# Fitting a helical minibinder to an RNA 2',3'-cyclic phosphodiesterase

The surface this binder covered was a mix of exposed strands, a short helix and loops rich in arginine and lysine. It belonged to an RNA 2',3'-cyclic phosphodiesterase from a Gammaproteobacteria bacterium, and the binder was a 63-residue protein with three helices. All structures and binding effects described here were predicted by computation, not measured.

Target sequence: MAGTVTEFLLEPVLTDDSQTDAIKKRRLFFALWPSEKQRQIIDSAIEPCKASLAGKWISRDNLHVTLVFIGGFPEKDIPALQAAAANIRSPAIRLRFERIDFWARPKIMCLQADFFPSQLIELVRSLEKAATRFGFQPEKRSYQPHMTIARRARFFESIRLAQPVELQWSDFHLIESVSTPAGVQYKPLKQ

Starting binder: MTEKEFKRIWKEYKSLMLNDASYEEVEAFFEKYEKIYGPEELEYLADILETLFMEEAYQNGEI

Predicted complex (target, then binder):
Amino acid sequence: MAGTVTEFLLEPVLTDDSQTDAIKKRRLFFALWPSEKQRQIIDSAIEPCKASLAGKWISRDNLHVTLVFIGGFPEKDIPALQAAAANIRSPAIRLRFERIDFWARPKIMCLQADFFPSQLIELVRSLEKAATRFGFQPEKRSYQPHMTIARRARFFESIRLAQPVELQWSDFHLIESVSTPAGVQYKPLKQ
Amino acid sequence: MTEKEFKRIWKEYKSLMLNDASYEEVEAFFEKYEKIYGPEELEYLADILETLFMEEAYQNGEI
């Protein structure tokens, strides 16, 4: 049952008519990817808040900060995308998350960083530019770094963390969003 | 479920969320489909619908 649903929802990524079977797409995005130690820090900071919140918690293995959402992307072009991204150096990026916010339309809880270095914006723009030759259209609105921690959330007033979460990265990853019988799993692609 | 069934459910879900559905309305939507598909398939369906909604909202500049 679960395998059948996965096959219907993902394997035949719908494109136009005659070339559907010849073009495989994979769902991709660029992200800052937490280490195991960073995931433990995030979990510890959130745990005291959970009793007062209602939602479906994101698997700790799926926690991330999105840089560029690409979406469906032709599998044959992935090596070229990786090569283009390999030319981009990430500076050290430090983010400080001090609160949990509710985002009403998607009904999610997220950690949001109010302040972030201009180098993060430059990284996002560089990654967007690298993707444009593959048909990517850059996002028009301002980039706001956040980390989704729960879905199907009930409304709540923003909560200040007793222990702010401060994380630092010096690299980024190309991530695949894979649907499995156990749910959506995010997996870094190997270079 | 079939691709045709999924597309119908996705259209229903997207309309619900774009019209700023309440928490209770969203939960009623999922309860309806839990009765049809059972709890395990519903969990999977919800994960996919939520992921697709976030993907489209990102591309449309809505979040």
């Amino acid at each position: 049952m679960a395998g059948t649903v996965t096959e219907f929802l993902l394997e035949p990524v719908l494109t136009d008519d005659s070339q559907t079977d010849a073009i495989k797409k994979r769902r991709l995005f660029f992200a800052l990817w937490p280490s195991e130690k960073q995931r433990q820090i995030i979990d510890s900071a959130i745990e005291p808040c959970k009793a007062s919140l209602a939602g479906k918690w994101i698997s700790r293995d799926n926690l991330h900060v999105t840089l560029v959402f690409i979406g469906g992307f032709p599998e044959k072009d992935i090596p070229a995308l990786q090569a283009a991204a390999a030319n981009i150096r990430s500076p050290a990026i430090r983010l400080r998350f001090e609160r949990i916010d509710f985002w009403a339309r998607p009904k999610i809880m997220c950690l949001q960083a109010d302040f972030f270095p201009s180098q993060l914006i430059e990284l996002v723009r560089s990654l967007e530019k690298a993707a444009t030759r593959f048909g990517f259209q850059p996002e028009k609105r301002s980039y706001q770094p956040h980390m989704t921690i729960a879905r199907r959330a009930r409304f709540f007033e923003s909560i200040r963390l007793a222990q702010p979460v401060e994380l630092q990265w010096s690299d980024f990853h190309l991530i695949e969003s894979v649907s499995t019988p156990a749910g959506v799993q995010y997996k870094p692609l190997k270079q | 479920m079939t691709e045709k069934e999924f597309k119908r459910i996705w259209k229903e879900y997207k309309s619900l969320m774009l019209n700023d559905a309440s928490y209770e309305e969203v939960e009623a939507f999922f309860e309806k489909y839990e009765k049809i598909y059972g709890p395990e398939e519903l969990e999977y369906l919800a994960d996919i619908l939520e992921t697709l909604f976030m993907e489209e909202a990102y591309q449309n500049g809505e979040i």

In the starting model, the binder's third helix ran past the target's Phe69, Pro106, Arg151 and Val184, while its first two helices met Leu9, Lys107 and Arg152. Each variant was built on the best design so far, called the baseline, and compared with it.

## The basic rim

Arginine in place of Asp20, together with isoleucine in place of Phe30, was predicted to be strongly deleterious. The binder's Asp20 had formed a salt bridge with the target's Arg105, and Phe30 had rested against the target's Arg152. Facing a positive charge with another is a plausible cost, but the variant could not be placed reliably, and neither change was tested alone.

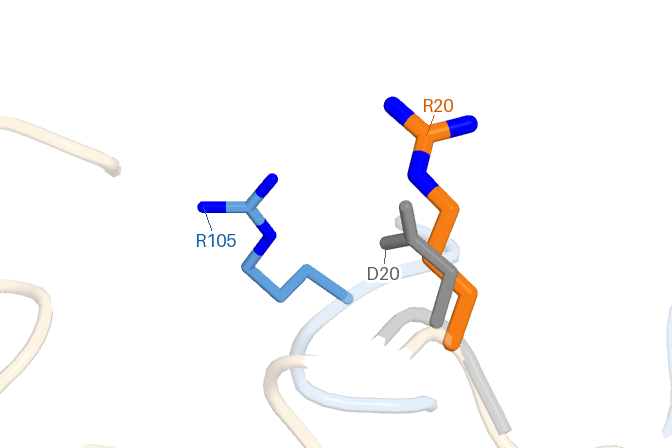
Arginine in place of Asp20 near the target's Arg105, with the old side chain gray, the new one orange and target residues blue. In every panel, a dashed line is a polar contact in that particular model; the text goes by what most predictions agree on, which may be fewer bonds.

With glutamine in place of Tyr23 and glutamate in place of Asp47, predicted affinity fell. The tyrosine had lain against the target's Ala153 and Arg154, while the aspartate had paired with its Arg151 and hydrogen bonded to the backbone of its Val184. The new binding mode was too uncertain to show whether losing the ring or lengthening the acid mattered more.

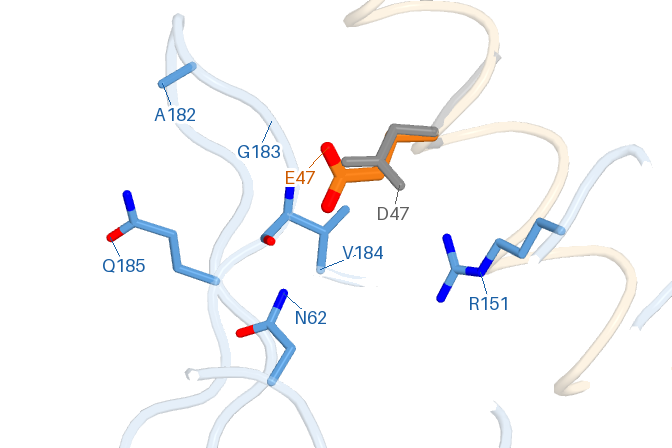
Glutamate in place of Asp47, laid onto the earlier pose, among the target's Arg151, Gly183 and Val184.

Tyrosine in place of Val26, with tryptophan in place of Gly61, was heavily disfavored by the calculation. The valine had contacted the target's Lys107, and the glycine had only grazed its Glu139 and Arg141. Both changes added considerable bulk, so crowding was possible, although no trustworthy model emerged to check it.

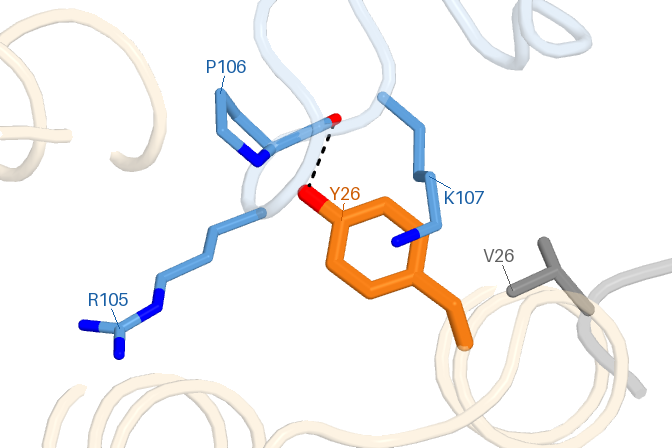
Tyrosine in place of Val26 beside the target's Arg105, Pro106 and Lys107.

## The third helix and the Lys107 loop

Serine in place of Tyr44 and valine in place of Thr51 were together predicted to stabilize the complex, and this variant became the baseline. Where the tyrosine had leaned on the target's Thr180, serine hydrogen bonded to that residue's backbone. Valine kept threonine's contact with the target's Val184 while exchanging a hydroxyl for a methyl group, a natural match for a nonpolar neighbor. Either change could have supplied the gain.

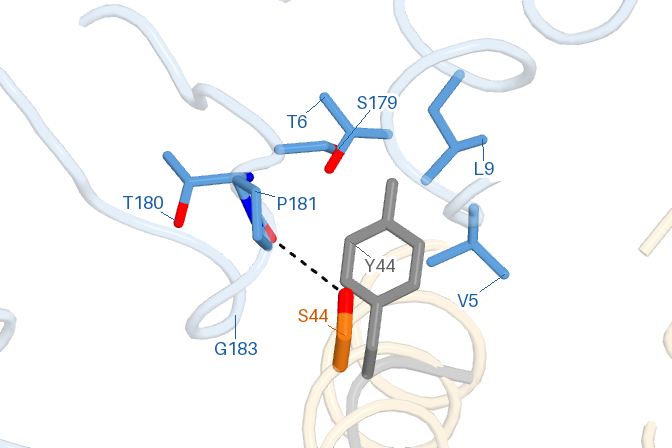
Serine in place of Tyr44 near the target's Ser179, Thr180 and Pro181.

A variant with phenylalanine in place of Tyr58 and proline in place of Gly61 was predicted to bind more weakly. The tyrosine had contacted the target's Phe69 and Arg141, with a backbone hydrogen bond to the latter. Phenylalanine lay against the target's Tyr143 and His146 instead, and proline met Arg141. The relocated ring or a stiffer tail may have been responsible.

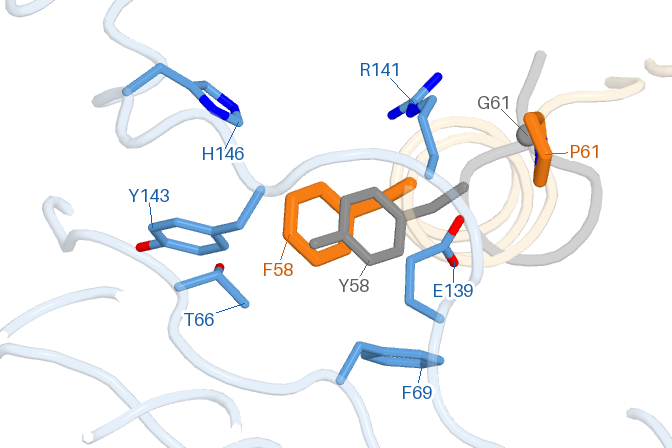
Phenylalanine in place of Tyr58 and proline in place of Gly61, with the target's Phe69, Arg141, Tyr143 and His146.

Aspartate in place of Val26 lowered predicted affinity. The valine had only brushed the target's Lys107 in this baseline, whereas aspartate formed a salt bridge with it. Charged groups pay to shed their water, and aspartate is a poor helix former, so the new pair may not have covered its costs.

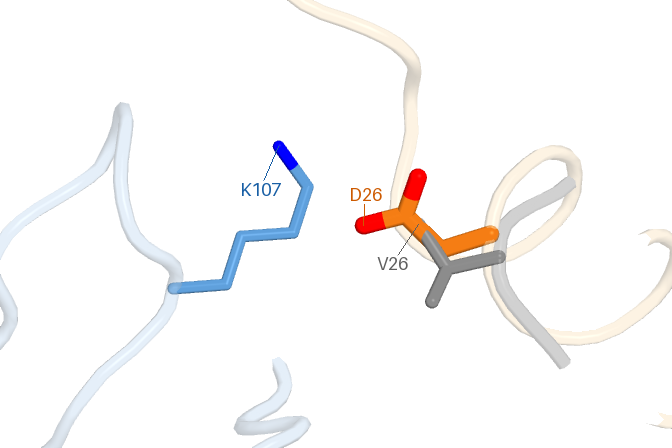
Aspartate in place of Val26 next to the target's Lys107.

The calculation disfavored tyrosine in place of Met17 combined with asparagine in place of Glu40. Methionine had reached the target's Pro106 and Lys107, but the ring kept only Lys107, and the binder's Asp20 and Ala21 lost their polar links to that loop. Position 40 had little contact before or after, which cast suspicion on the tyrosine without isolating it.

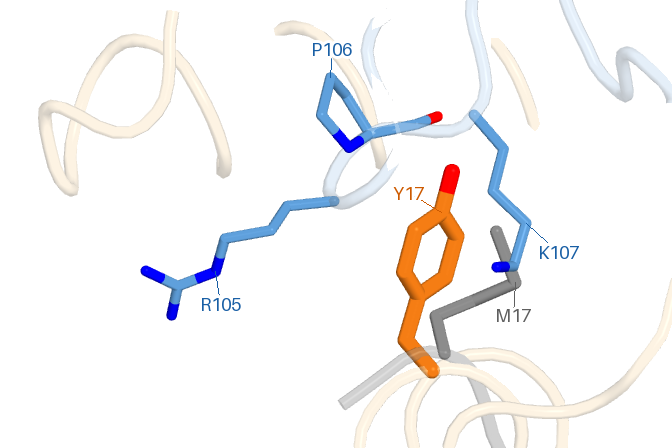
Tyrosine in place of Met17 beside the target's Arg105, Pro106 and Lys107.

Tryptophan in place of Ser44 was predicted to destabilize the complex. Serine's hydrogen bond to the target's Thr180 backbone gave way to contacts with its Val13, Arg27, Phe69, Gly71 and Ser177, and the whole binder shifted. The large ring apparently could not be accommodated in the original arrangement, and its new neighbors did not compensate.

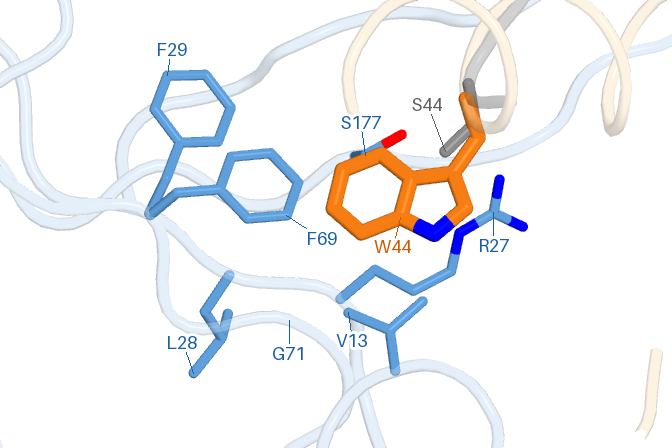
Tryptophan in place of Ser44, with the old binder laid onto the new pose, near the target's Arg27, Phe69 and Ser177.

## Between the target's Pro106 and Arg151

Predicted affinity rose with isoleucine in place of Met54, which was carried forward. Methionine had touched the target's Pro106 and Ile108, while isoleucine touched Ile108 and Arg151. The binder's Val51 also reached Arg151, and its Glu55 gained a hydrogen bond to the target's Ser177. A compact, branched side chain may have seated the helix better, with less flexibility to lose on binding.

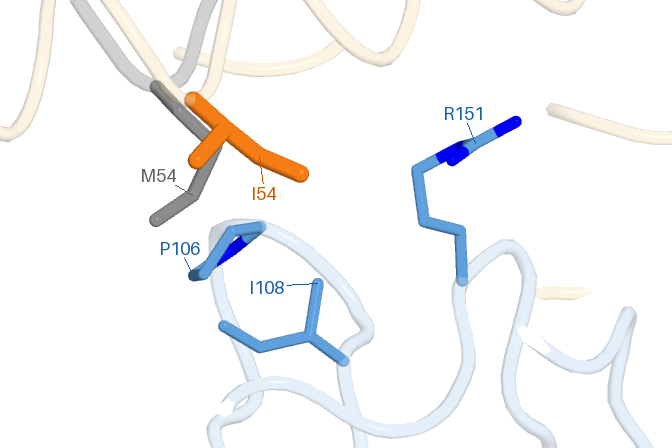
Isoleucine in place of Met54 among the target's Pro106, Ile108 and Arg151.

Alanine in place of Ser15, with aspartate in place of Glu50, was predicted to be roughly neutral and was not kept. Position 15 had no lasting target contact in either form. Glutamate had formed salt bridges with the target's Arg151 and Arg152, and the shorter acid still touched both while pairing only with Arg152.

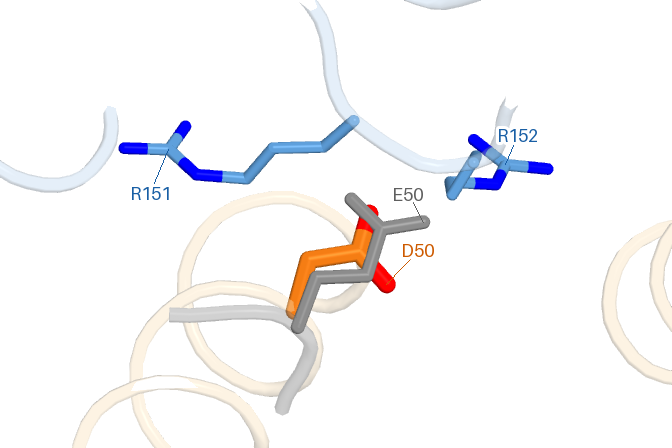
Aspartate in place of Glu50 facing the target's Arg151 and Arg152.

Leucine in place of Ala57 was predicted to be beneficial and joined the baseline. Alanine had made no persistent contact, but leucine reached the target's Arg105 and Pro106, and the binder's Glu62 gained a salt bridge with Arg105. A proline ring and an arginine's carbon chain both offer nonpolar surface, which the longer side chain probably helped to bury.

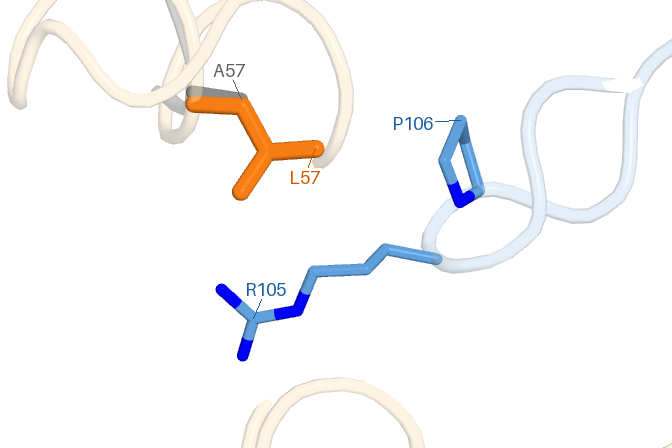
Leucine in place of Ala57, with the old binder laid onto the new pose, beside the target's Arg105 and Pro106.

Glutamine in place of Asp47 left predicted affinity about the same, so aspartate stayed. In this baseline the acid had touched the target's Val184 and hydrogen bonded to its Tyr186. Glutamine lay against the target's Arg151 and Gly183 and bonded to the Val184 backbone, suggesting that hydrogen bonding could serve here without a negative charge.

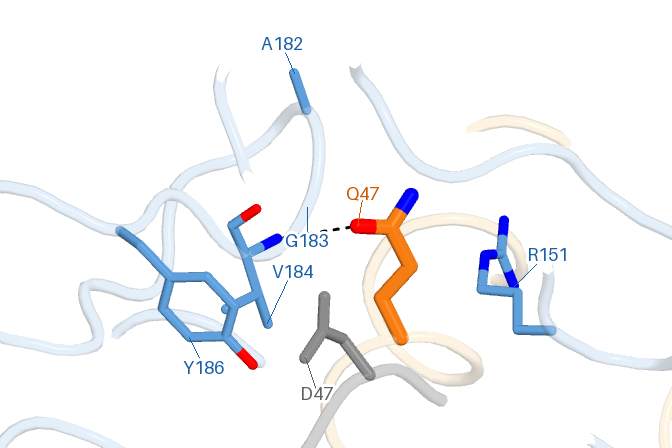
Glutamine in place of Asp47 near the target's Arg151, Gly183, Val184 and Tyr186.

## Around Arg152 and the edges of the site

Isoleucine in place of Ala46 and glutamate in place of Gln59 brought a steep fall in predicted affinity. Position 46 only skimmed the target's Arg152 before and after. Position 59 went from faint contact with the target's Glu139, Lys140 and Arg141 to lying against its Phe69, an unpromising partner for an acid. The binder also moved, losing the backbone hydrogen bond from its Ala21 to the target's Lys107.

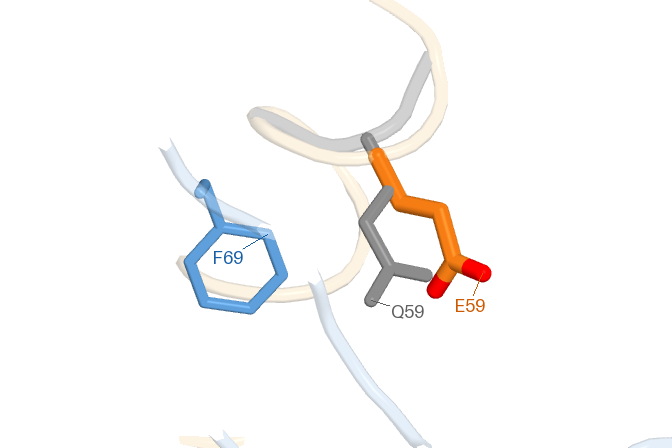
Glutamate in place of Gln59, with the old binder laid onto the new pose, next to the target's Phe69.

With isoleucine in place of Glu34 and aspartate in place of Glu50, the binder was predicted to bind more tightly, and both changes were kept. The glutamate at 50 had here only rested against the target's Arg151, whereas aspartate also formed a salt bridge with its Arg152. Position 34 stayed clear of the target. Since aspartate had been part of a neutral variant earlier, the gain may have depended on the newer baseline or on an effect of Ile34 within the binder.

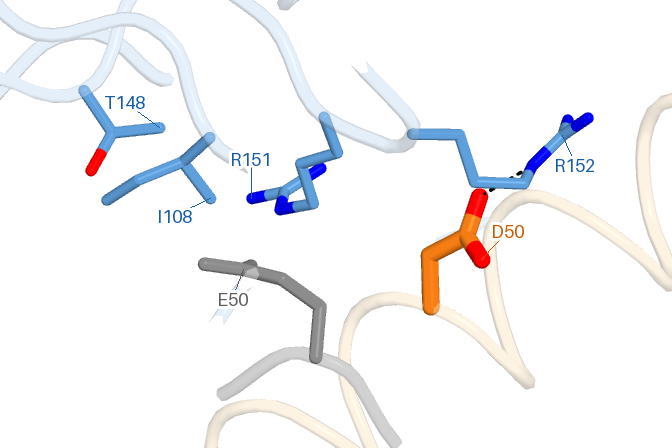
Aspartate in place of Glu50 with the target's Ile108, Thr148, Arg151 and Arg152.

Isoleucine in place of Met17 was predicted to be deleterious. Methionine's contact with the target's Lys107 was replaced by a glancing one with Arg105, and the binder's Leu18 and Ala21 lost their backbone hydrogen bonds to that loop. Together with the tyrosine variant, this suggested that a slender, flexible side chain fitted best here.

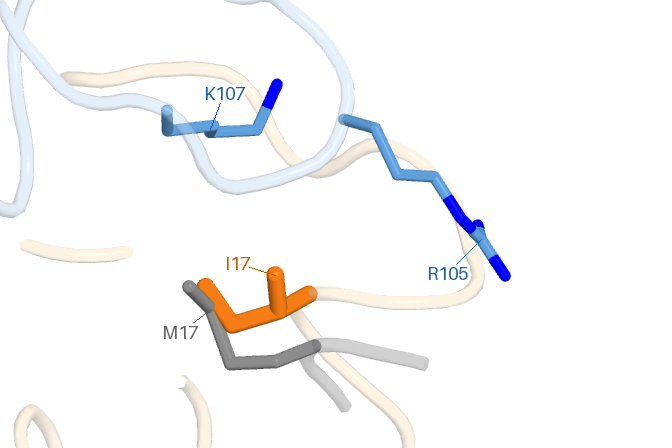
Isoleucine in place of Met17 near the target's Arg105 and Lys107.

Phenylalanine in place of Leu57, paired with glutamate in place of Gln59, reduced predicted affinity. The ring did not maintain leucine's contacts with the target's Arg105 and Pro106. Glutamate again settled against the target's Phe69, which glutamine had scarcely reached. Lost packing and a poorly placed charge were both plausible causes.

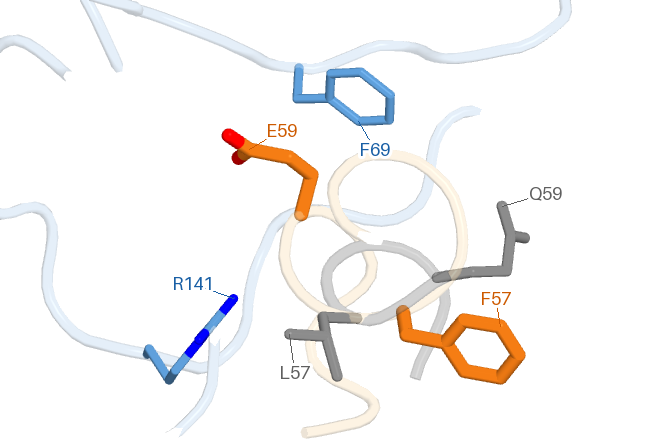
Glutamate in place of Gln59 and phenylalanine in place of Leu57, with the old binder laid onto the new pose, near the target's Phe69 and Arg141.

On its own, isoleucine in place of Ala46 was disfavored by the calculation. It made fuller contact with the target's Arg152 than alanine had, while the binder's Phe53 lost touch with the target's Pro106. The contacts gave no clear explanation, though isoleucine is less comfortable than alanine in a helix.

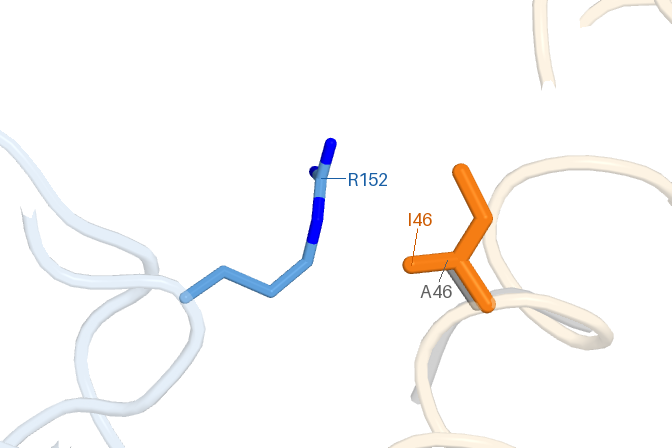
Isoleucine in place of Ala46 beside the target's Arg152.

Aspartate in place of Glu43 made little difference to predicted affinity and was not adopted. It formed a salt bridge with the target's Lys56, where glutamate had no consistent contact in this baseline. Exposed ion pairs compete with water and often contribute little.

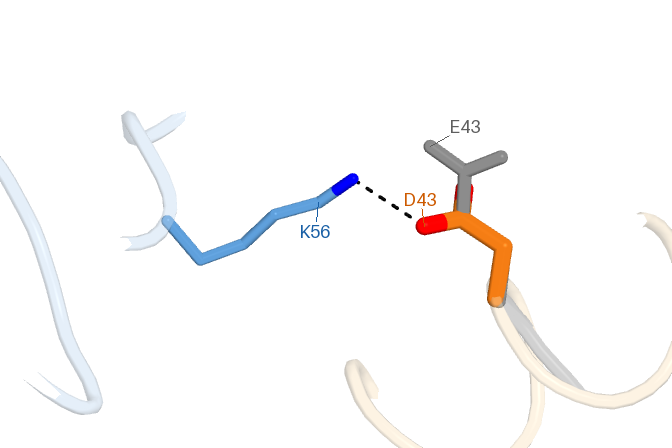
Aspartate in place of Glu43 next to the target's Lys56.

## The whole interface

The best design overall carried Ile34, Ser44, Asp50, Val51, Ile54 and Leu57. It was predicted to bind far more tightly than the starting binder, with a confidently modelled interface.

Final binder: MTEKEFKRIWKEYKSLMLNDASYEEVEAFFEKYIKIYGPEELESLADILDVLFIEELYQNGEI

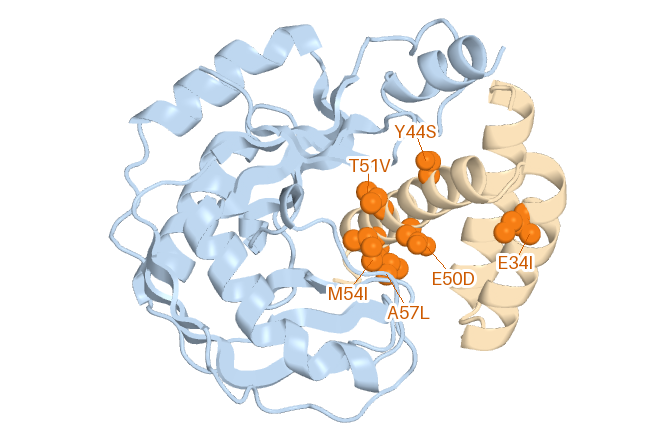
The final complex, with the target pale blue, the binder pale orange and side chains that differ from the start as orange spheres.

The predictions favored a third helix bearing medium-sized aliphatic side chains. The binder's Ile48 and Val51 covered the target's Val184, while Ile54 and Leu57, each beneficial as a single change, joined Phe53 around its Pro106. Small, polar Ser44 suited the backbone of the target's Thr180 and Pro181, and Tyr58 lay against its Phe69.

Around that core, the binder's Asp47, Asp50 and Glu55 met the target's Arg151, Arg152 and Arg27, although glutamine served about as well at 47. Asp20 and Glu62 paired with the target's Lys107 and Arg105, flexible Met17 accompanied backbone hydrogen bonds to that loop, and Tyr23 and Phe30 covered the target's stretch from Arg152 to Arg154.

The calculations argued against tryptophan at binder position 44, isoleucine at 17 or 46, and aspartate at 26. Glutamate at 59, arginine at 20 and new aromatic rings at 17, 26, 57 or 61 were also suspect, but appeared only in paired changes. An extra salt bridge or a larger contact did not reliably raise predicted affinity, and the favored designs combined modest nonpolar side chains with backbone hydrogen bonds to the target's loops.